A phenylalanine lies on a strand of our target, an OmpA family protein from Acidisoma, close to a stretch where leucine and isoleucine mix with glutamates. Facing it is a minibinder of 67 residues.

Here is the target: MRRRAAFLALSLIGLSGCAAVTQQYHPAEPKFVVFYSPWGATLDAKGLAVVSQAAQAALKDPASTVQVVGFASTVGTDADNQALSEQRASNVLNQIVADGVPASRVTSMARGATTYELSPIEARRVEIDIIHAGF

And here is the starting binder: MSLWELFLEEMRKLKEKLKEKYPELSEEEIIKILTKVMEKYAKSLNPEEMEEAIENIKEIIKEIEKQ

This is the structural model for those sequences.
């Protein structure tokens, strides 16, 4: 503990405060993720809570924008999966606006059929990014 | 790098550890195991929950190493 505190103090002194250095030092970018059952696009109670938390984070920075990206698996047709990913993104965008973020600050896009590396669950999601001014 | 990308990186390490420790497992069996782990920890996640999920995956990897 004391050794870690000494290293942190030295690191903070060594951080000359240019924005590019601050960006490089920044911890992993926070991201909110909503998951779905196969063919699902409805926000369950947990999904609604996560979307509310994303909206609250966006509201804390009035200059921020919110990007919503929908995904779907490769099971079924490309057209069906495009439509599903669009519906997932649209439902999350609408909920963010209902939670108080002005619509002009929220964009959505859909990736359609998306391959997975580890599990089909990867493809059944919406990602919510909060983009702060100056990044 | 996002927290989502870090979570996936830990899941990749889990996949490789399973292949190393249990070479008899088929690709399909490994996907089923990874899917069960993701079902448990990859419910809709805020950033703090994603950090907790990452730590949980690291713990699973450590436990497999002890086998």
């Amino acid at each position: 503990m004391r050794r870690r505190a000494a290293f942190l103090a030295l690191s903070l002194i060594g951080l000359s405060g240019c924005a590019a250095v601050t960006q490089q030092y920044h911890p992993a970018e926070p991201k909110f993720v909503v998951f779905y059952s196969p063919w699902g696009a409805t926000l369950d109670a947990k999904g609604l809570a996560v979307v509310s938390q994303a909206a609250q984070a966006a509201l804390k920075d009035p200059a921020s924008t919110v990007q919503v990206v929908g995904f779907a698996s490769t099971v079924g047709t490309d057209a069906d999966n495009q439509a599903l990913s669009e519906q997932r993104a649209s439902n999350v965008l609408n909920q963010i606006v209902a939670d108080g973020v002005p619509a002009s600050r929220v964009t959505s896009m859909a990736r359609g059929a998306t391959t997975y590396e580890l599990s089909p669950i990867e493809a059944r999601r919406v990602e919510i990014d909060i983009i702060h001014a100056g990044f | 790098m996002s927290l989502w990308e870090l979570f996936l990186e830990e899941m990749r390490k889990l996949k490789e550890k399973l292949k190393e420790k249990y070479p008899e497992l088929s690709e399909e069996e490994i996907i089923k195991i990874l899917t069960k782990v993701m079902e448990k920890y990859a419910k809709s996640l805020n950033p703090e929950e994603m950090e907790e999920a990452i730590e949980n995956i690291k713990e699973i990897i450590k436990e497999i190493e002890k086998q």

Nothing has been tested at the bench; every structure and every effect on binding is a computed prediction.

At the outset, the binder's first helix sets Trp4 against that phenylalanine, the target's Phe35. Its first and second helices cover much of the target's stretch from Glu117 to Glu122, and the loop leading into its third helix runs along the target's strand at Val33. We judge each step against the best design so far, the reference, and carry substitutions forward only when they improve on it.

As a result of M38F/K43W, predicted affinity increases. In the second helix, Phe38 keeps methionine's contacts with the target's Ser119, Ile121 and Glu122 and also reaches Phe35. In the loop, where lysine only grazed Phe35, Trp43 rests against the target's Phe35, Tyr36 and Ile121 and hydrogen-bonds to Asp44 and, through backbone, Lys46. The rings plausibly complete an aromatic cluster, though we cannot divide the credit. Both enter the reference.

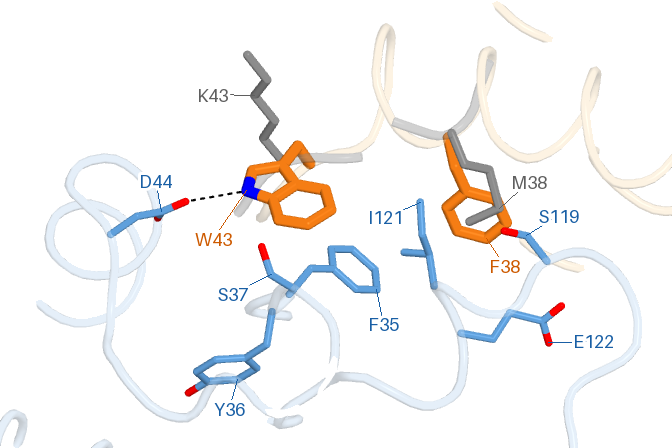
M38F/K43W near the target's Phe35, Tyr36, Asp44 and Ile121, with old side chains gray, new ones orange and target residues blue. The close-ups each come from a single predicted structure, whose polar contacts are dashed; a bond that most other predictions lack is treated as absent in the text.

Now, when it comes to E5D/L45G, modelled binding gets much worse. Position 5, in the first helix, has no lasting target contact either way. In the loop, Gly45 loses leucine's backbone hydrogen bond to the target's Val33, and the binder's N-terminus releases the target's Glu29. Glycine may leave the loop too flexible to pair with the strand.

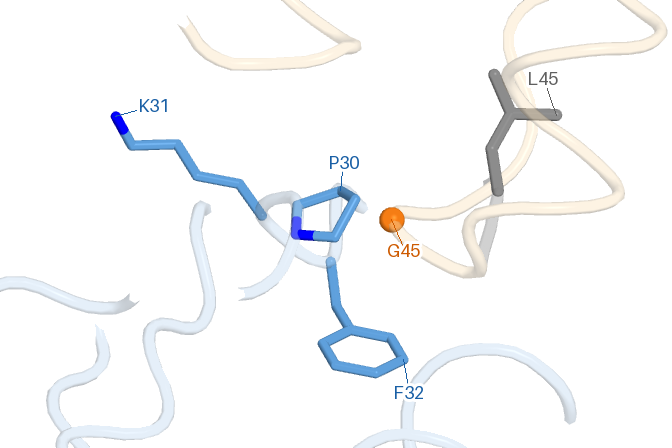
L45G beside the target's Pro30, Lys31 and Phe32, with the old binder overlaid on the new placement.

The binder is next altered by L45I/P47W, and its predicted grip is greatly loosened. Ile45 retains the backbone bond to the target's Val33. But where Pro47, opening the third helix, fitted against the target's Pro30, Lys31 and Phe32, tryptophan holds only Lys31, and the binder moves. Its bulk may be responsible, although isoleucine could contribute.

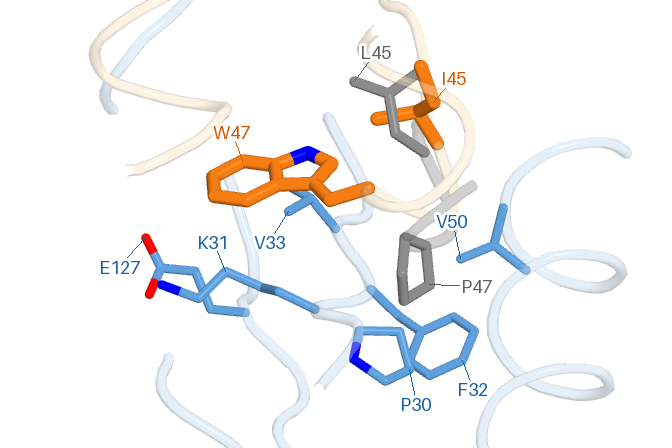
L45I/P47W with the target's Pro30, Lys31, Phe32 and Val33.

With S2R, computed affinity decreases sharply. Ser2, in the binder's N-terminal loop, only brushed the target. Arginine puts a positive charge near the target's Lys31, and the binder's Met1 and Leu3 lose their backbone bonds to the target's Glu29. Repulsion between like charges is a reasonable reading.

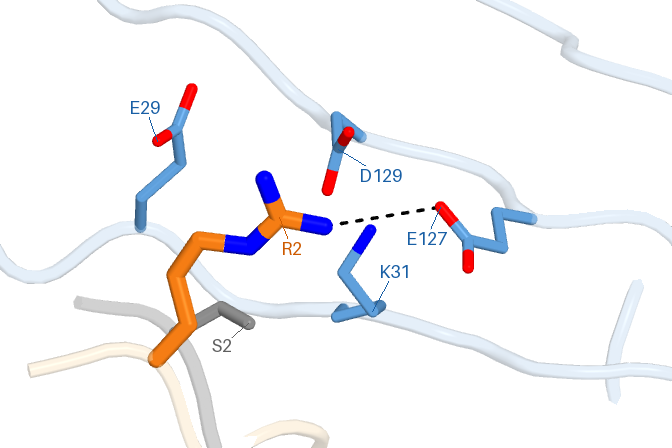
S2R among the target's Glu29, Lys31, Glu127 and Asp129.

When it comes to A42I, binding is predicted to get far worse. This loop residue now presses on the target's Phe35, which alanine scarcely reached, but its neighbour Trp43 loses contact with the target's Phe35 and Tyr36. The branched side chain seems to crowd the tryptophan out.

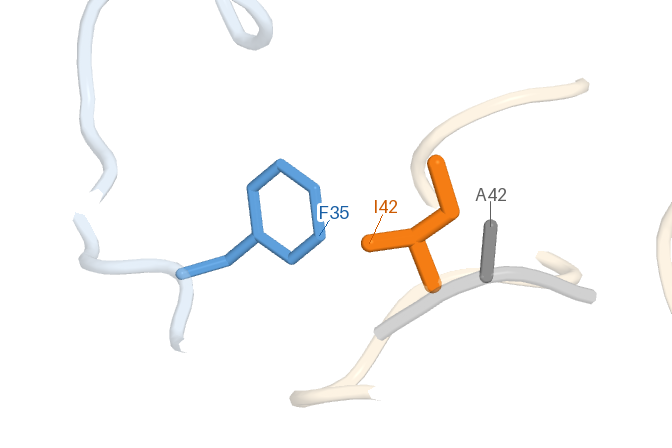
A42I next to the target's Phe35.

Alter the binder by T35E/A42M, and its modelled grip slackens considerably. In the second helix, Glu35 still meets the target's Ile121 but lacks threonine's hydrogen bond to Ser119. Met42 reaches the target's Phe35, while the binder's Trp43 loses its backbone bond to the target's Lys46. The missing hydroxyl, the extra bulk at 42, or both could explain it.

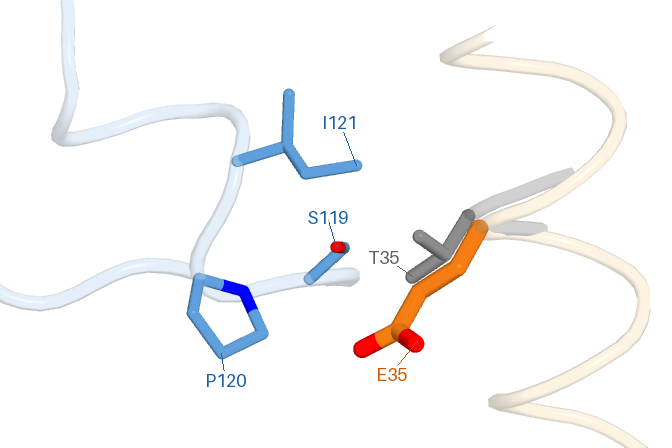
T35E with the target's Ser119, Pro120 and Ile121.

As a result of M11Y/E51H, expected affinity falls steeply. Position 51, in the third helix, makes no consistent contact before or after. In the first helix, Tyr11 keeps methionine's contact with the target's Leu118 and adds Glu122, but the binder's Arg12 stops lying against the target's Glu117 and Leu118. Perhaps the ring displaces a useful neighbour.

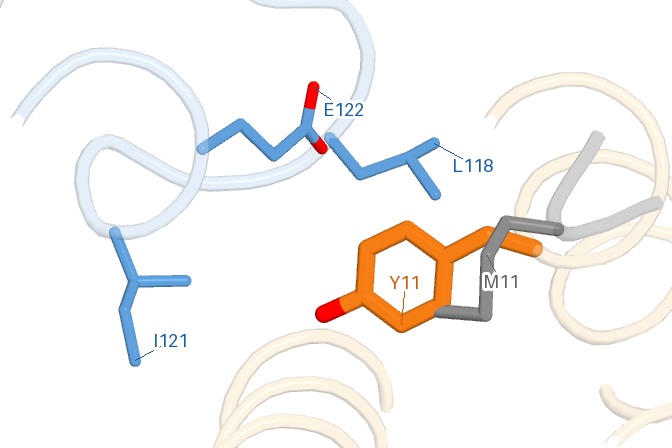
M11Y facing the target's Leu118, Ile121 and Glu122.

As for E39F/L45M, predicted binding stays about where it was. Phe39, in the second helix, touches the target's Ile121 as glutamate did, and Met45 preserves the backbone bond to the target's Val33. Methionine appears a passable stand-in for leucine, but with no clear gain, neither substitution is kept.

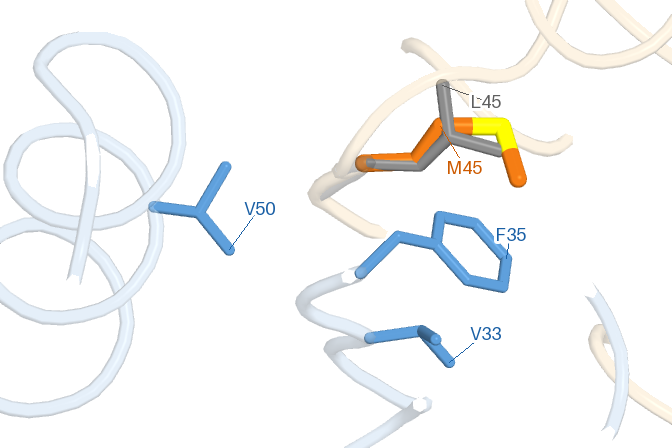
L45M beside the target's Val33, Phe35 and Val50.

The next step alters the binder by F38M/W43H, and its computed grip is much weakened. Met38 falls short of the target's Phe35. His43 leans on the target's Lys46, giving up tryptophan's contacts with Phe35, Tyr36, Ile121 and Asp44. A smaller, more polar ring presumably cannot span that patch, though the two effects are not separated.

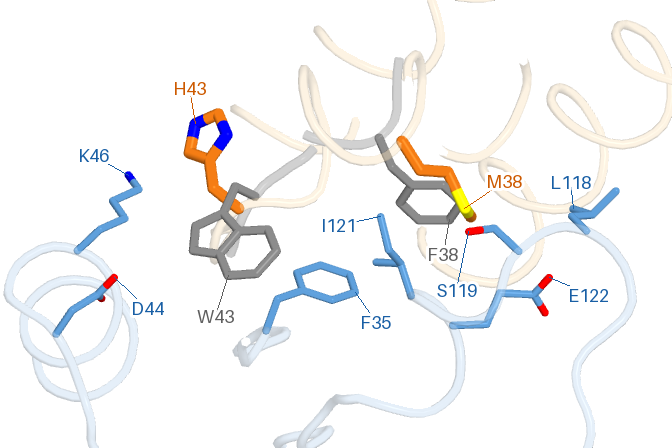
F38M/W43H with the target's Phe35, Asp44, Lys46 and Ile121.

Following W43S/S44L, predicted affinity drops a long way. Of tryptophan's contacts, Ser43 retains only the backbone bond to the target's Lys46. Leu44 loses serine's hydrogen bonds to the target's Phe35 backbone and Lys46, and the binder's Leu45 unpairs from the target's Val33. The loop seems to forfeit both a nonpolar anchor and its polar fastening.

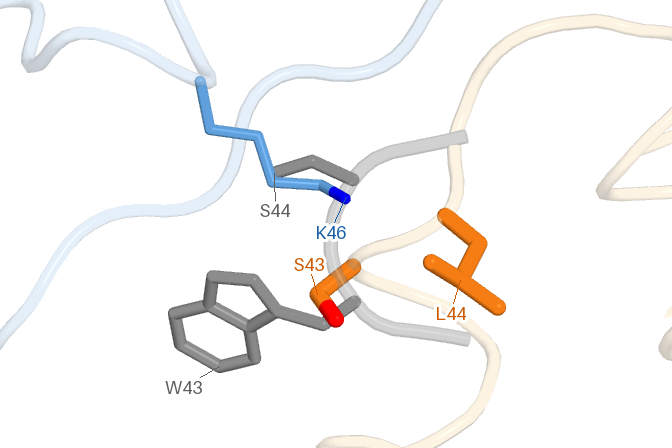
W43S/S44L near the target's Lys46, with the old binder superimposed on the new arrangement.

Turning to L3F/L6F, modelled binding gets worse. Both leucines, early in the first helix, lay against the target's Ala28, and Leu3 also made a backbone bond with the target's Glu29. Neither phenylalanine finds a stable contact, which suggests that rigid rings fit this spot less well.

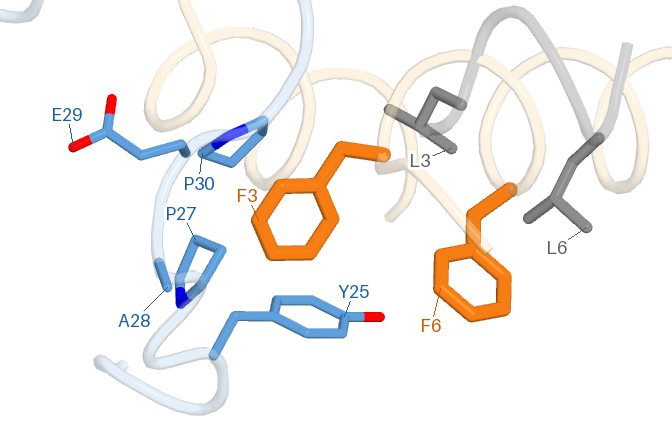
L3F/L6F by the target's Tyr25, Pro27, Ala28, Glu29 and Pro30.

The binder is changed by K15R/P47W, and its expected grip is thereby loosened severely. Arg15, in the first helix, keeps lysine's contact with the target's Leu118 and adds a salt bridge to Glu117. Trp47, however, leaves the target's Lys31 and Phe32 to sit on Pro27 and Pro30, and the binder shifts. Tryptophan at 47 is again the likelier culprit.

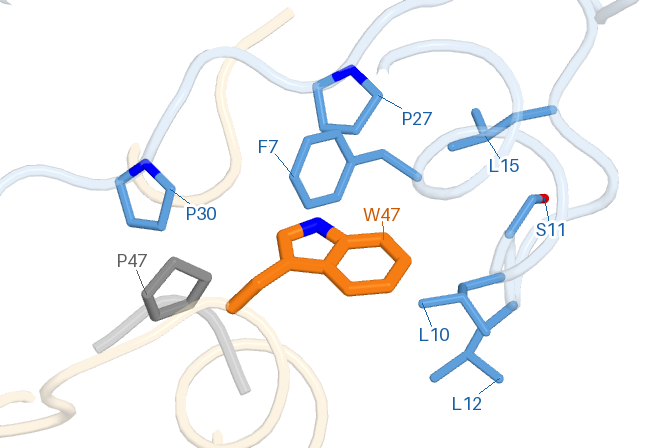
P47W with the target's Phe7, Leu10, Pro27 and Pro30, the old binder laid over the new placement.

As a result of P47A/E52K, computed affinity decreases greatly. Position 52, in the third helix, has no settled target partner with either charge. Ala47 merely skims the target's Pro30, losing Lys31 and Phe32. With both larger and smaller replacements faring poorly, proline's compact, rigid ring may be what matters, although it has not been changed alone.

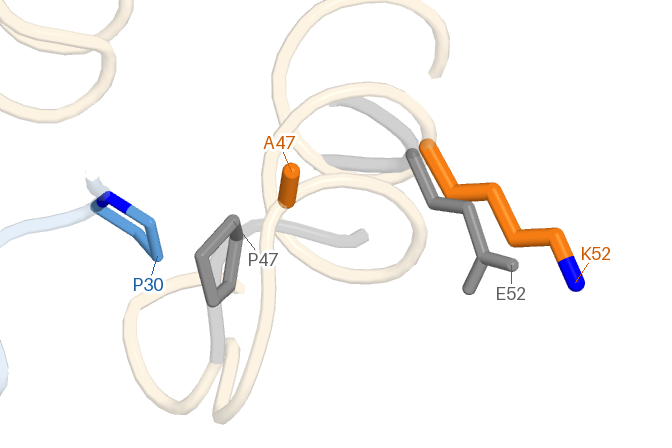
P47A/E52K and the target's Pro30, with the old binder overlaid on the new arrangement.

Now, when it comes to L8R, predicted binding gets better. The binder's Leu8, in the first helix, held a nonpolar side chain against the target's Glu122. Arginine forms salt bridges with both that glutamate and the target's Glu117. Matching the charge apparently outweighs the lost contact between the binder's Arg12 and the target's Leu118, and Arg8 joins the reference.

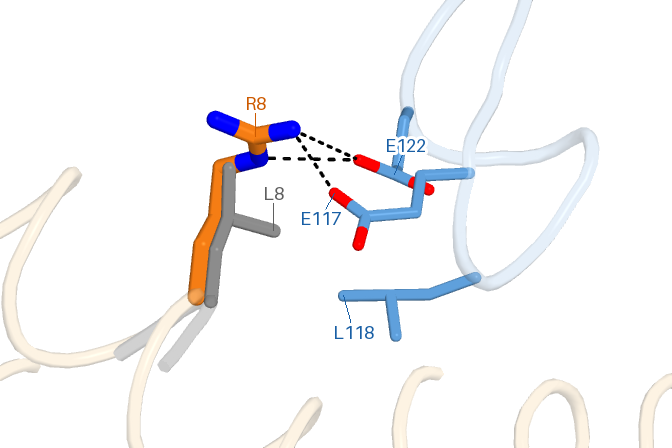
L8R facing the target's Glu117, Leu118 and Glu122.

This reference is altered by L45G alone, and its modelled grip is loosened drastically. The residue's backbone bond switches from the target's Val33 to Lys31, the binder settles differently, and its N-terminus lets go of the target's Glu29. So even where the contact is through backbone, the side chain counts, probably by holding the loop in register.

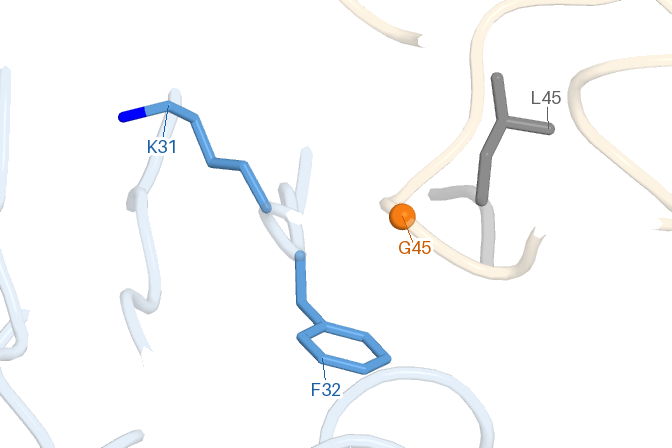
L45G beside the target's Lys31 and Phe32, the old binder superimposed on the new placement.

With I31L/E49D, predicted affinity declines sharply. In the second helix, Leu31 keeps isoleucine's contact with the target's Tyr116 and adds Pro120. In the third, Asp49 loses glutamate's salt bridge to the target's Lys46. Aspartate, one carbon shorter, may simply not reach, but contacts change elsewhere too, and the blame remains uncertain.

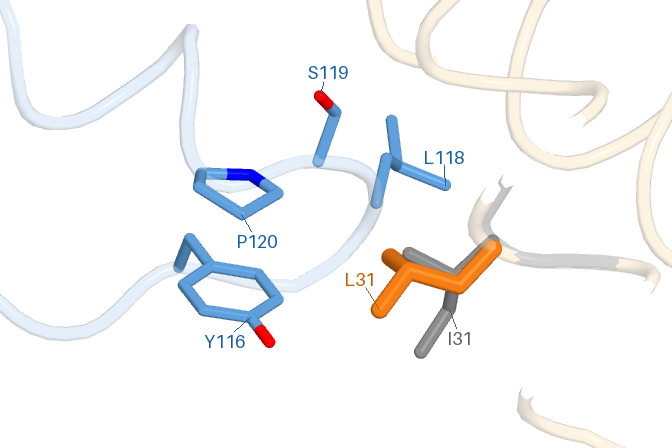
I31L near the target's Tyr116 and Pro120, with the old binder laid over the new arrangement.

As for F38Y/N46S, computed binding gets better. Tyr38 keeps phenylalanine's contacts and adds a hydrogen bond to the target's Glu122. In the loop, Ser46 preserves asparagine's contact with the target's Phe32 and its hydrogen bond to Gln53, though it no longer nestles against that glutamine. The binder repositions and loses its backbone bonds to the target's Glu29, so those appear dispensable. Tyrosine's hydroxyl is an appealing explanation, but serine may share the credit. Both are carried forward.

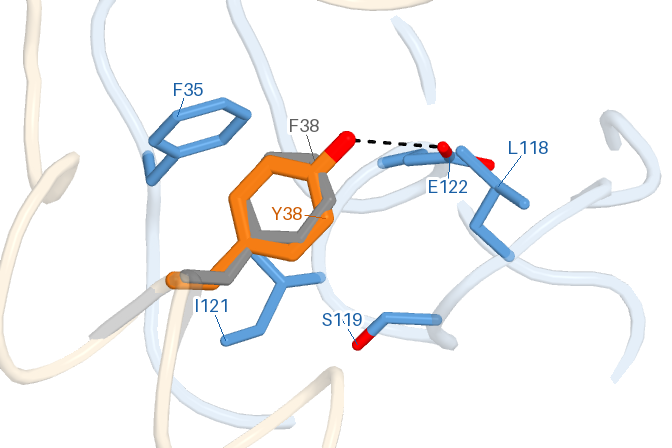
F38Y with the target's Phe35, Ser119, Ile121 and Glu122, the old binder overlaid on the new placement.

The binder is altered by Y38M/W43N, and its predicted grip becomes far looser. Met38 still touches the target's Ile121 and Glu122 but loses Phe35, Ser119 and the hydrogen bond. Asn43 only flanks the patch that tryptophan covered. The bonds to the target's Glu29 return, yet apparently cannot make up for the missing rings.

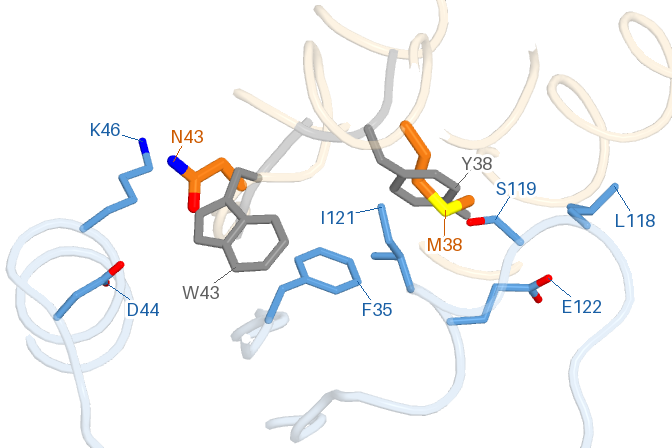
Y38M/W43N among the target's Phe35, Asp44, Lys46, Ile121 and Glu122.

The best design overall therefore carries L8R/M38Y/K43W/N46S. It is predicted to bind far better than the starting binder, and its interface is modelled with confidence.

Here is its sequence: MSLWELFREEMRKLKEKLKEKYPELSEEEIIKILTKVYEKYAWSLSPEEMEEAIENIKEIIKEIEKQ

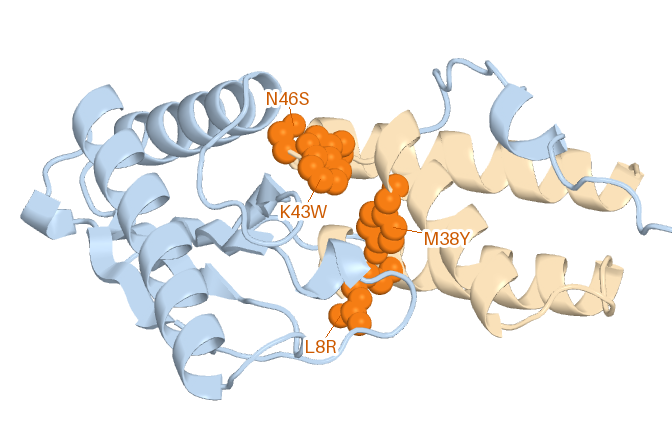
The whole final complex, target pale blue and binder pale orange, with side chains that differ from the start as orange spheres.

So what does this target want? The predictions favor aromatic side chains around its Phe35 and Ile121: tryptophan at binder position 43, and at 38 a ring, with tyrosine also able to bond to the target's Glu122. They favor positive charge opposite the target's glutamates, where the binder's Arg8 and Arg12 both end up bridging to Glu117. The binder's Trp4 and Leu34 supply further nonpolar contact, though neither is varied.

Along the target's strand, they favor a binder loop that keeps its shape, with a small alanine at 42, hydrogen-bonding serines at 44 and 46, leucine or perhaps methionine at 45, and then proline at 47. The binder's Thr35 and Glu49 look worth keeping for the target's Ser119 and Lys46, although that evidence, like much of the rest, comes from paired substitutions.

They disfavor glycine at binder position 45, bulk at 42, replacing the proline at 47, phenylalanines at 3 and 6 together, and arginine at 2, beside the target's Lys31. And they suggest checking every new contact for what it costs the residues around it.